Q: The target is the molybdopterin synthase sulfur carrier subunit from Mesangiospermae: MKAMKEQEDGFGSADRYGEDKVEQLVQIKTLFFARARDLTGTNDVLLEIPLGSTTKDCLDKIVGKFPRLEEILGCVVLALNEDYTTESTVVKDGDELAIIPPISGG

The starting nanobody, numbered sequentially like the target, is: QVQLQESGGGLVQPGGSLRLSCAASGFTFSDYYMSWVRQAPGEGREWVSGITAGSYVIDYADSVKGRFTIARDNVKNTLYLLMDSLKSDDTAVYYCAKLAPYGTADDLGDFDSWGQGTQVTVSS

Predicted structure:
Amino acid sequence: MKAMKEQEDGFGSADRYGEDKVEQLVQIKTLFFARARDLTGTNDVLLEIPLGSTTKDCLDKIVGKFPRLEEILGCVVLALNEDYTTESTVVKDGDELAIIPPISGG
Amino acid sequence: QVQLQESGGGLVQPGGSLRLSCAASGFTFSDYYMSWVRQAPGEGREWVSGITAGSYVIDYADSVKGRFTIARDNVKNTLYLLMDSLKSDDTAVYYCAKLAPYGTADDLGDFDSWGQGTQVTVSS
Repeated sequence: MKAMKEQEDGFGSADRYGEDKVEQLVQIKTLFFARARDLTGTNDVLLEIPLGSTTKDCLDKIVGKFPRLEEILGCVVLALNEDYTTESTVVKDGDELAIIPPISGG
Repeated sequence: QVQLQESGGGLVQPGGSLRLSCAASGFTFSDYYMSWVRQAPGEGREWVSGITAGSYVIDYADSVKGRFTIARDNVKNTLYLLMDSLKSDDTAVYYCAKLAPYGTADDLGDFDSWGQGTQVTVSS
């Protein structure tokens, strides 16, 4: 079900995993560079995640959607709204998360 | 040829447990995202759980979170689903499915190989 969910929830609907809570969702634009773009076949994707999610949670959901990204996750750098960040940063609605693999190809 | 063979299904009482296995051959199992998908009588397919090639990401449908555990053994080329606290709603045929290269895991149409399925029936 959740893996088949459409982007209709762009108006702030909640979709946090947990059945006894009102889930609130935020929408994040994920940007793919270099090898990450090759592995996903796209430059970006809109991601809906529960309010309070971290950059790590975003990465996990993105890799769940585009599993080949696992090949590079040990070496990527993350940027949130053009600032380098770590995996523990809480994201907000409208944030842009960039996935930046190392320069060397391959 | 890609082959996926599920086993371990059966009849179990509510609250019981089962362990499903999926033996994989004909491809490099350790390179692919794998999922369990189930289909209850008269219903469409429901994605249950998935696991990346290196087990970095493991996801579950909300309906099974906390009760089911997916795992893989890349040496034995086997995918597992441990099902605990089974409910009547879990009654279905359970399929092992392989994601196509560069497929998107949230699109069931991108799974290019499926097993024959194993029946799980939860009934008192």

A: The structures and binding effects that follow may be plausible, but all are computed rather than measured.

Q: The first round changes binder Asp106 to Ile, in CDR3. What happens?

A: Asp106 has no assignable contacts, because the starting nanobody cannot be placed reliably on the target. The mutation is predicted to be harmful. Placement stays uncertain with isoleucine, so no contact explains the result, and the starting design remains the baseline.

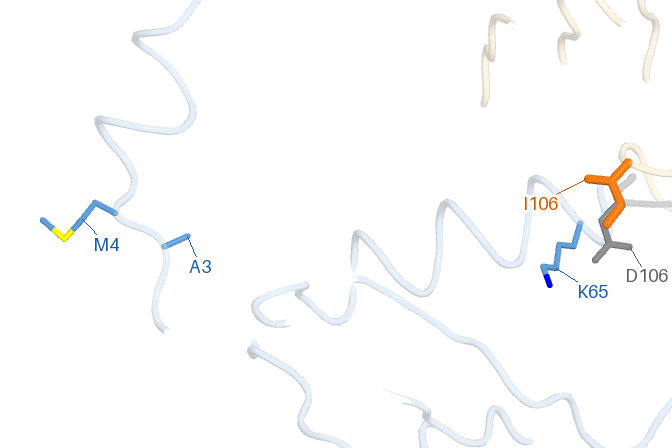
Asp106 to Ile, with the old side chain in gray, the new one in orange, and target Ala3, Met4 and Lys65 in blue. Each close-up shows one of several predicted models, with close polar atoms joined by dashes; the discussion ignores those that don't recur across predictions.

Q: What about Thr52 to Tyr together with Val57 to Leu, in CDR2?

A: Neither original residue has a known partner. Together, the mutations are predicted to be harmful. Both add bulk, but no dependable binding orientation emerges, and their effects cannot be separated.

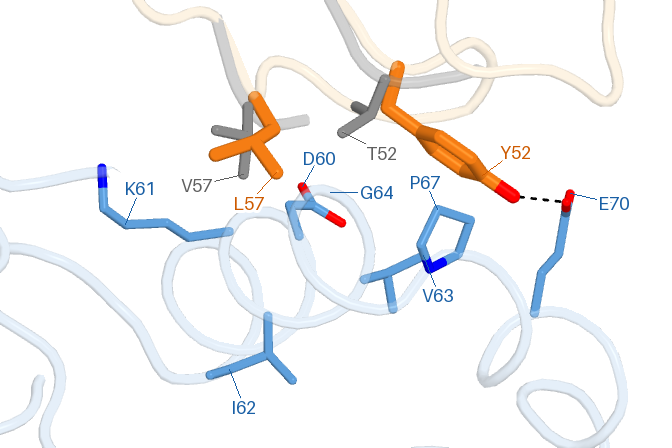
Thr52 to Tyr and Val57 to Leu near target Asp60, Val63, Gly64 and Glu70, with the old binder overlaid on the new pose.

Q: And Asp106 to Leu?

A: The aspartate's partners are still unknown. Like isoleucine, leucine is predicted to be harmful, and it leaves the complex unsettled. This position may prefer a charged or polar side chain to a hydrocarbon.

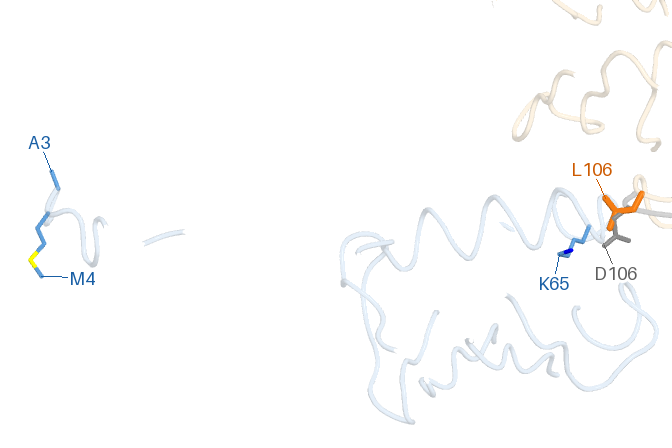
Asp106 to Leu, shown with target Ala3, Met4 and Lys65.

Q: How do Thr104 to Trp and Ala105 to Trp fare together?

A: These small CDR3 residues have no established contacts, and replacing them is predicted to be harmful. Tryptophans offer broad surfaces to bury, but the model finds no convincing place for these.

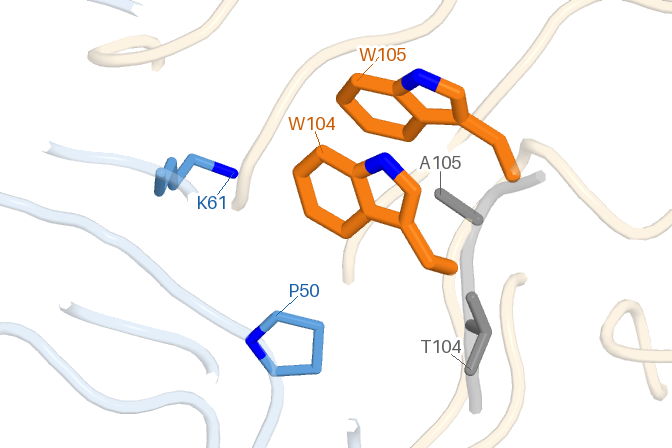
Thr104 to Trp and Ala105 to Trp with target Pro50 and Lys61, the old binder overlaid on the new pose.

Q: What does Gly103 to Tyr do in the same loop?

A: Gly103 has no defined partner either. The prediction is that tyrosine is harmful. Losing glycine's flexibility might hinder the loop, but without a trustworthy complex that is only a guess.

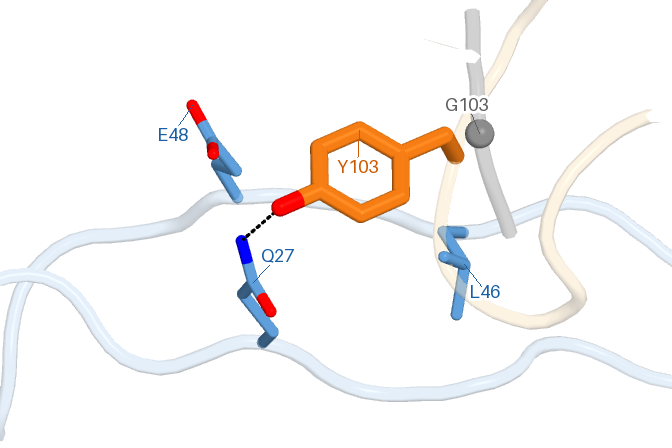
Gly103 to Tyr with target Gln27, Leu46 and Glu48, the old binder overlaid on the new pose.

Q: Suppose Tyr33 to Thr, in CDR1, is paired with Tyr56 to Glu, in CDR2?

A: What these tyrosines touch is unclear. The pair is predicted to be harmful. Removing both rings and adding a negative charge leaves the orientation unresolved, and neither mutation can be blamed alone.

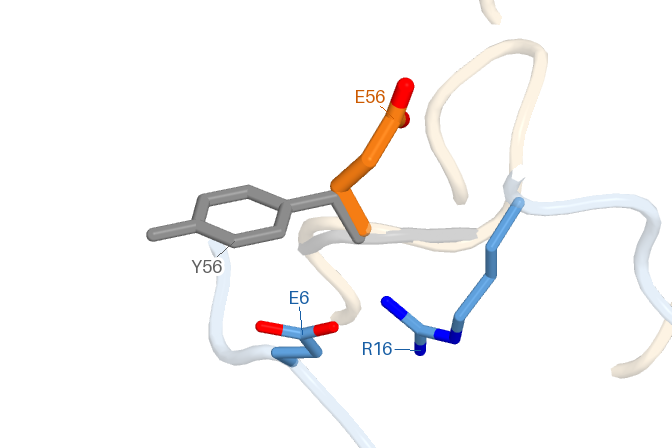
Tyr56 to Glu with target Glu6 and Arg16, the old binder overlaid on the new pose.

Q: What about Tyr56 to Arg?

A: Again the tyrosine starts without an identifiable partner. This mutation is predicted to be very helpful, and it enters the baseline. The nanobody now takes a definite position, with Arg56 hydrogen bonding through its backbone to target Glu70 and resting against Glu70 and Leu73. A long, positive side chain probably suits this patch, where target Asp60, Glu70 and Glu87 are all acidic.

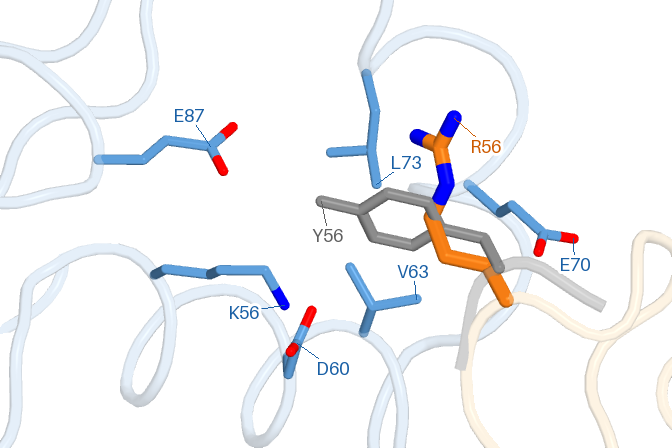
Tyr56 to Arg, shown with target Lys56, Asp60, Val63, Glu70, Leu73 and Glu87.

Q: The next round combines Gly54 to Lys, in CDR2, with Ala105 to Thr, in CDR3. What follows?

A: The backbone of Gly54 hydrogen bonds to target Glu70. Ala105 lies against target Lys65 and Pro67, sharing a backbone-to-backbone hydrogen bond with Lys65. The combination is predicted to be helpful, and both mutations join Arg56 in the baseline.

Lys54 keeps the bond to Glu70 and also leans against that residue. Thr105 keeps the Lys65 bond and the Pro67 contact, while packing against target Gly64 and hydrogen bonding to its backbone. The binder shifts, bringing its Val57 against Gly64 too. A closer fit may explain the gain, though neither mutation can take sole credit.

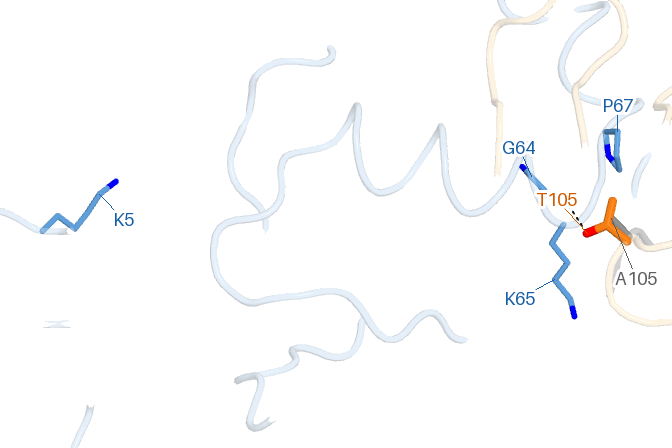
Ala105 to Thr, shown with target Lys5, Gly64, Lys65 and Pro67.

Q: How does Val57 to His compare with that baseline?

A: Val57 sits against target Asp60, Val63 and Gly64, on a helix. Histidine here is predicted to be harmful. It retains those contacts and hydrogen bonds to the Asp60 backbone. As the binder moves, its Thr52 and Ser55 gain contacts with Glu70, and its Thr104 with Lys65.

However, binder Arg56 loses the salt bridges it makes in the baseline to target Asp60 and Glu87. That loss probably outweighs both the new contacts and the move away from the like charge of target Lys56.

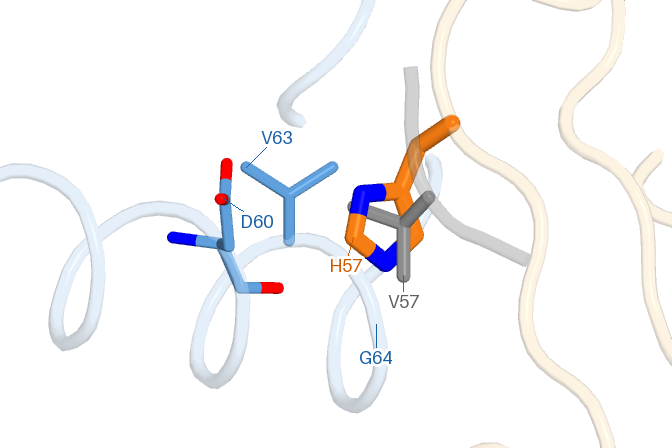
Val57 to His, shown with target Asp60, Val63 and Gly64.

Q: And Tyr33 to Arg with Val57 to Thr?

A: Tyr33 rests on target Pro67, and Val57 on the helix around Val63. This pair is predicted to be very harmful, and the nanobody no longer has a reliable placement. Both mutations make packing residues more polar, which may suit these surfaces poorly, but their shares of the loss are unknown.

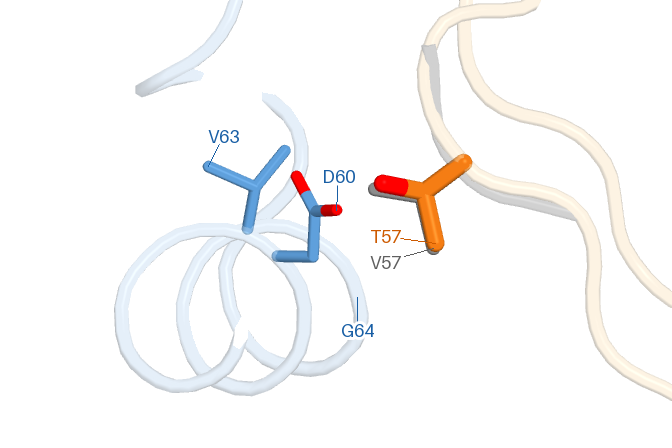
Val57 to Thr with target Asp60, Val63 and Gly64, the variant overlaid on the earlier pose.

Q: What comes of Asp59 to Lys, in CDR2?

A: Asp59 only grazes target Gly64. Reversing its charge is predicted to be severely harmful, leaving no credible binding arrangement. So faint a contact does not explain this. The aspartate might matter to the loop's shape or the local balance of charge.

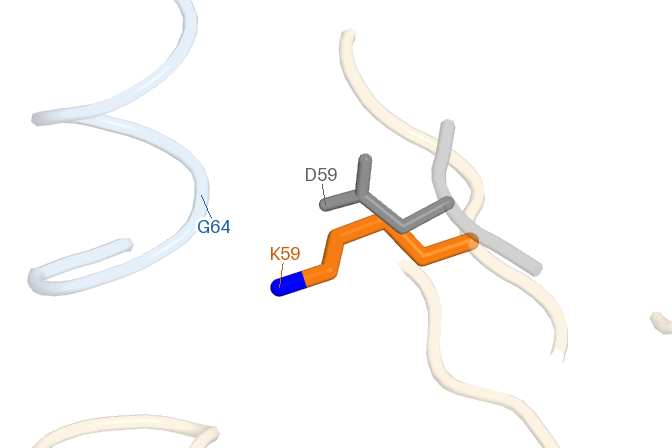
Asp59 to Lys, shown with target Gly64.

Q: What about Ala53 to Asn, also in CDR2?

A: Ala53 uses its backbone to hydrogen bond with target Glu70. The predicted effect is very harmful. That bond survives, and binder Thr105 even gains packing against target Lys65 as the nanobody repositions. The contacts give no clear reason, although a larger side chain may be awkward here.

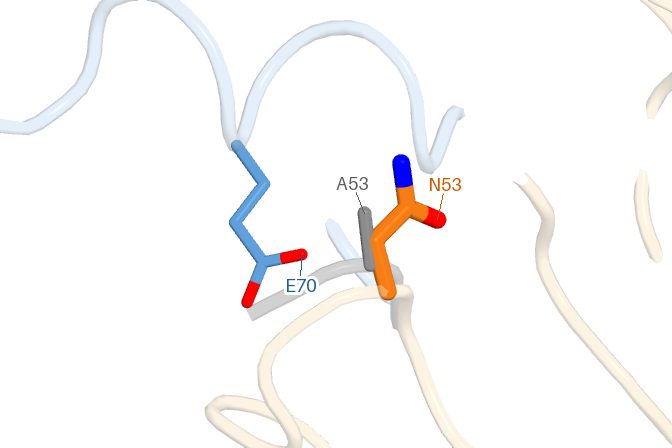
Ala53 to Asn, shown with target Glu70.

Q: How does Thr52 to Asn fare alongside Arg56 to Tyr?

A: Thr52 hydrogen bonds to target Glu70. Arg56 bridges to Asp60 and Glu87, besides contacting Glu70 and Leu73. Replacing both is predicted to be highly harmful, and the complex becomes ill defined again. Tyrosine cannot form those salt bridges, so the result fits the earlier benefit of arginine, but Asn52 may contribute as well.

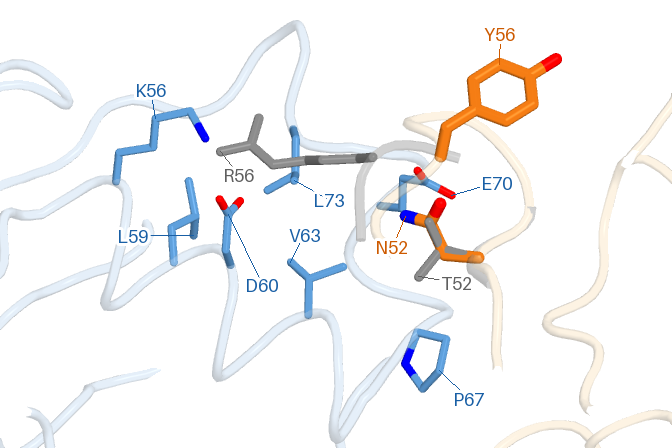
Thr52 to Asn and Arg56 to Tyr near target Asp60, Glu70 and Leu73, with the variant overlaid on the earlier pose.

Q: Back in CDR3, what do Pro101 to Gln and Gly103 to Leu do?

A: The Pro101 backbone hydrogen bonds to target Arg68, while Gly103 just brushes Lys65 and Pro67. These mutations are predicted to be very harmful together, with no dependable pose remaining. Proline restricts a backbone and glycine permits unusual turns, so replacing them may disturb the loop's shape.

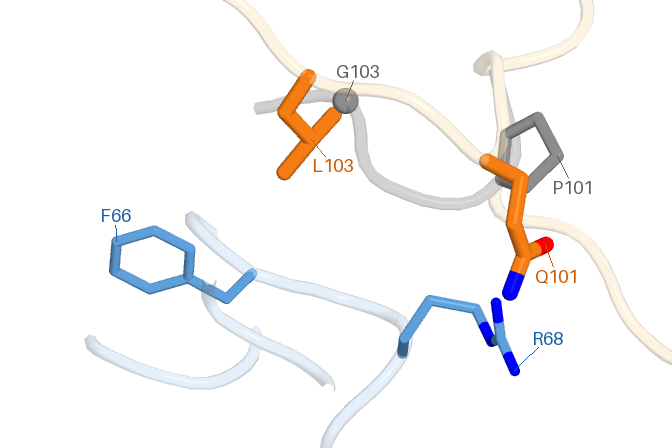
Pro101 to Gln and Gly103 to Leu with target Phe66 and Arg68, the variant overlaid on the earlier pose.

Q: And Thr52 to Ser?

A: Threonine's contact is its hydrogen bond to target Glu70. Serine is predicted to be strongly harmful. It still makes that bond, though the binder shifts, so the contacts do not account for the loss. Threonine's extra methyl group may help hold the hydroxyl or the loop in position.

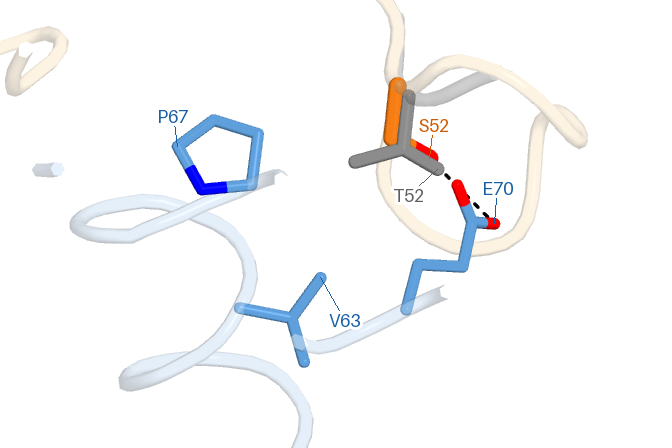
Thr52 to Ser, shown with target Val63, Pro67 and Glu70.

Q: What happens with Lys54 to His plus Thr105 to Gln?

A: Lys54 bonds to and lies against target Glu70, and Thr105 engages Gly64, Lys65 and Pro67. The prediction for this round is very harmful. His54 keeps only the backbone bond, and Gln105 scarcely reaches Gly64. In the altered pose, binder Ser55 gains a backbone bond to Glu70 and Arg56 moves away from target Lys56, but Val57 comes off Gly64. The looser fit around Gly64 is a plausible cause, though neither mutation is tested alone.

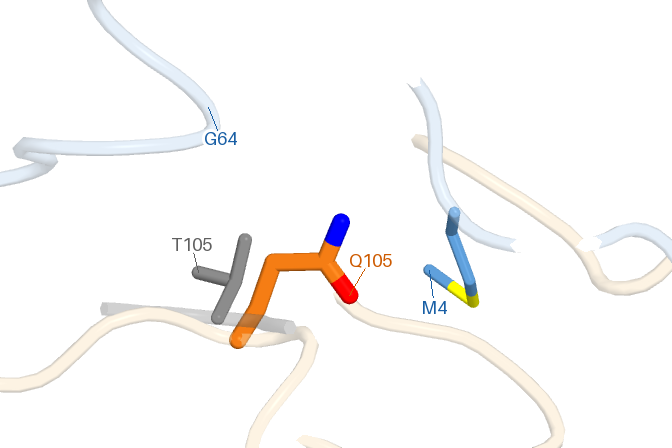
Thr105 to Gln with target Met4 and Gly64, the old binder overlaid on the new pose.

Q: What about Thr105 to Gly?

A: Thr105 hydrogen bonds to the backbones of target Gly64 and Lys65, and nestles against Gly64 and Pro67. Removing its side chain is predicted to be very harmful. Glycine retains just the backbone bond with Lys65, the binder moves, and Val57 again loses Gly64. This suggests that threonine's side chain helps seat both loops.

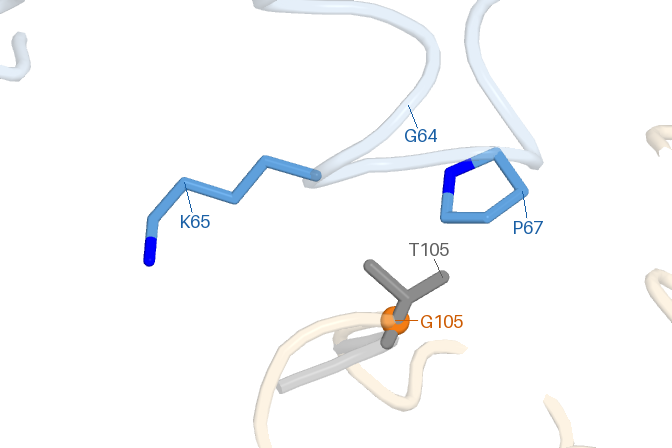
Thr105 to Gly, shown with target Gly64, Lys65 and Pro67.

Q: How do Ala53 to His and Pro101 to Asp fare?

A: Both original residues hydrogen bond through their backbones, Ala53 to target Glu70 and Pro101 to Arg68. The pair is predicted to be highly harmful. Yet His53 adds a hydrogen bond and packing with Glu70, and Asp101 trades the backbone bond for a salt bridge to Arg68. Those contacts do not explain the result. Since the pose shifts, the cost may lie in loop shape.

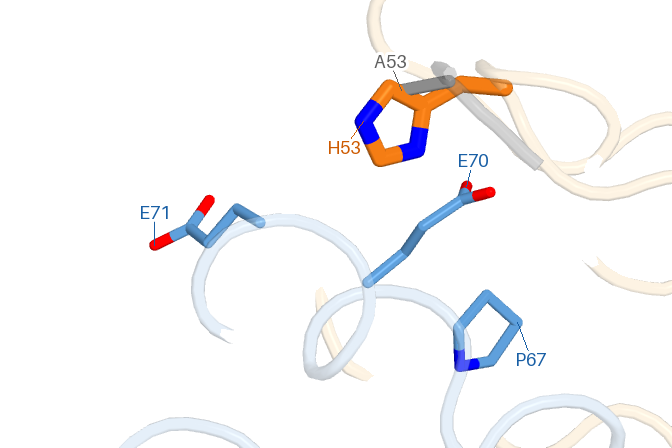
Ala53 to His, shown with target Pro67, Glu70 and Glu71.

Q: Which design comes out best overall?

A: It carries Tyr56 to Arg, Gly54 to Lys and Ala105 to Thr: QVQLQESGGGLVQPGGSLRLSCAASGFTFSDYYMSWVRQAPGEGREWVSGITAKSRVIDYADSVKGRFTIARDNVKNTLYLLMDSLKSDDTAVYYCAKLAPYGTTDDLGDFDSWGQGTQVTVSS

It is predicted to be far better than the start, although its modelled interface is only moderately certain.

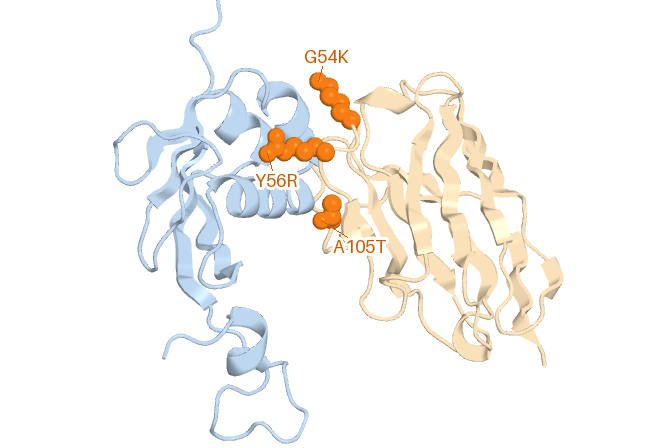
The whole final complex, with the target in pale blue, the binder in pale orange and the side chains that differ from the start as orange spheres.

Q: So what does this target want from a binder?

A: The predictions favor a CDR2 gathered around target Glu70, with hydrogen bonds from binder Thr52 and the backbones of Ala53, Lys54 and Arg56. Arginine at 56 has the clearest support, and it reaches target Asp60 and Glu87. Nearby, compact side chains are preferred: threonine at 52, alanine at 53 and valine at 57, against the helix.

In CDR3, they favor a small hydrogen-bonding side chain at 105, where threonine fits against target Gly64 and Pro67. Binder Tyr33 and Leu99 also cover Pro67, Tyr102 meets Leu39 and Arg68, Thr104 touches Phe66, and the acidic Asp106 pairs with Lys65, though these roles are not tested separately in this pose.

The predictions argue against reversing the charge of binder Asp59, stripping the side chain from position 105, or making paired changes that replace Pro101 or Tyr33. They also discourage extra contacts that come at the expense of the Arg56 salt bridges.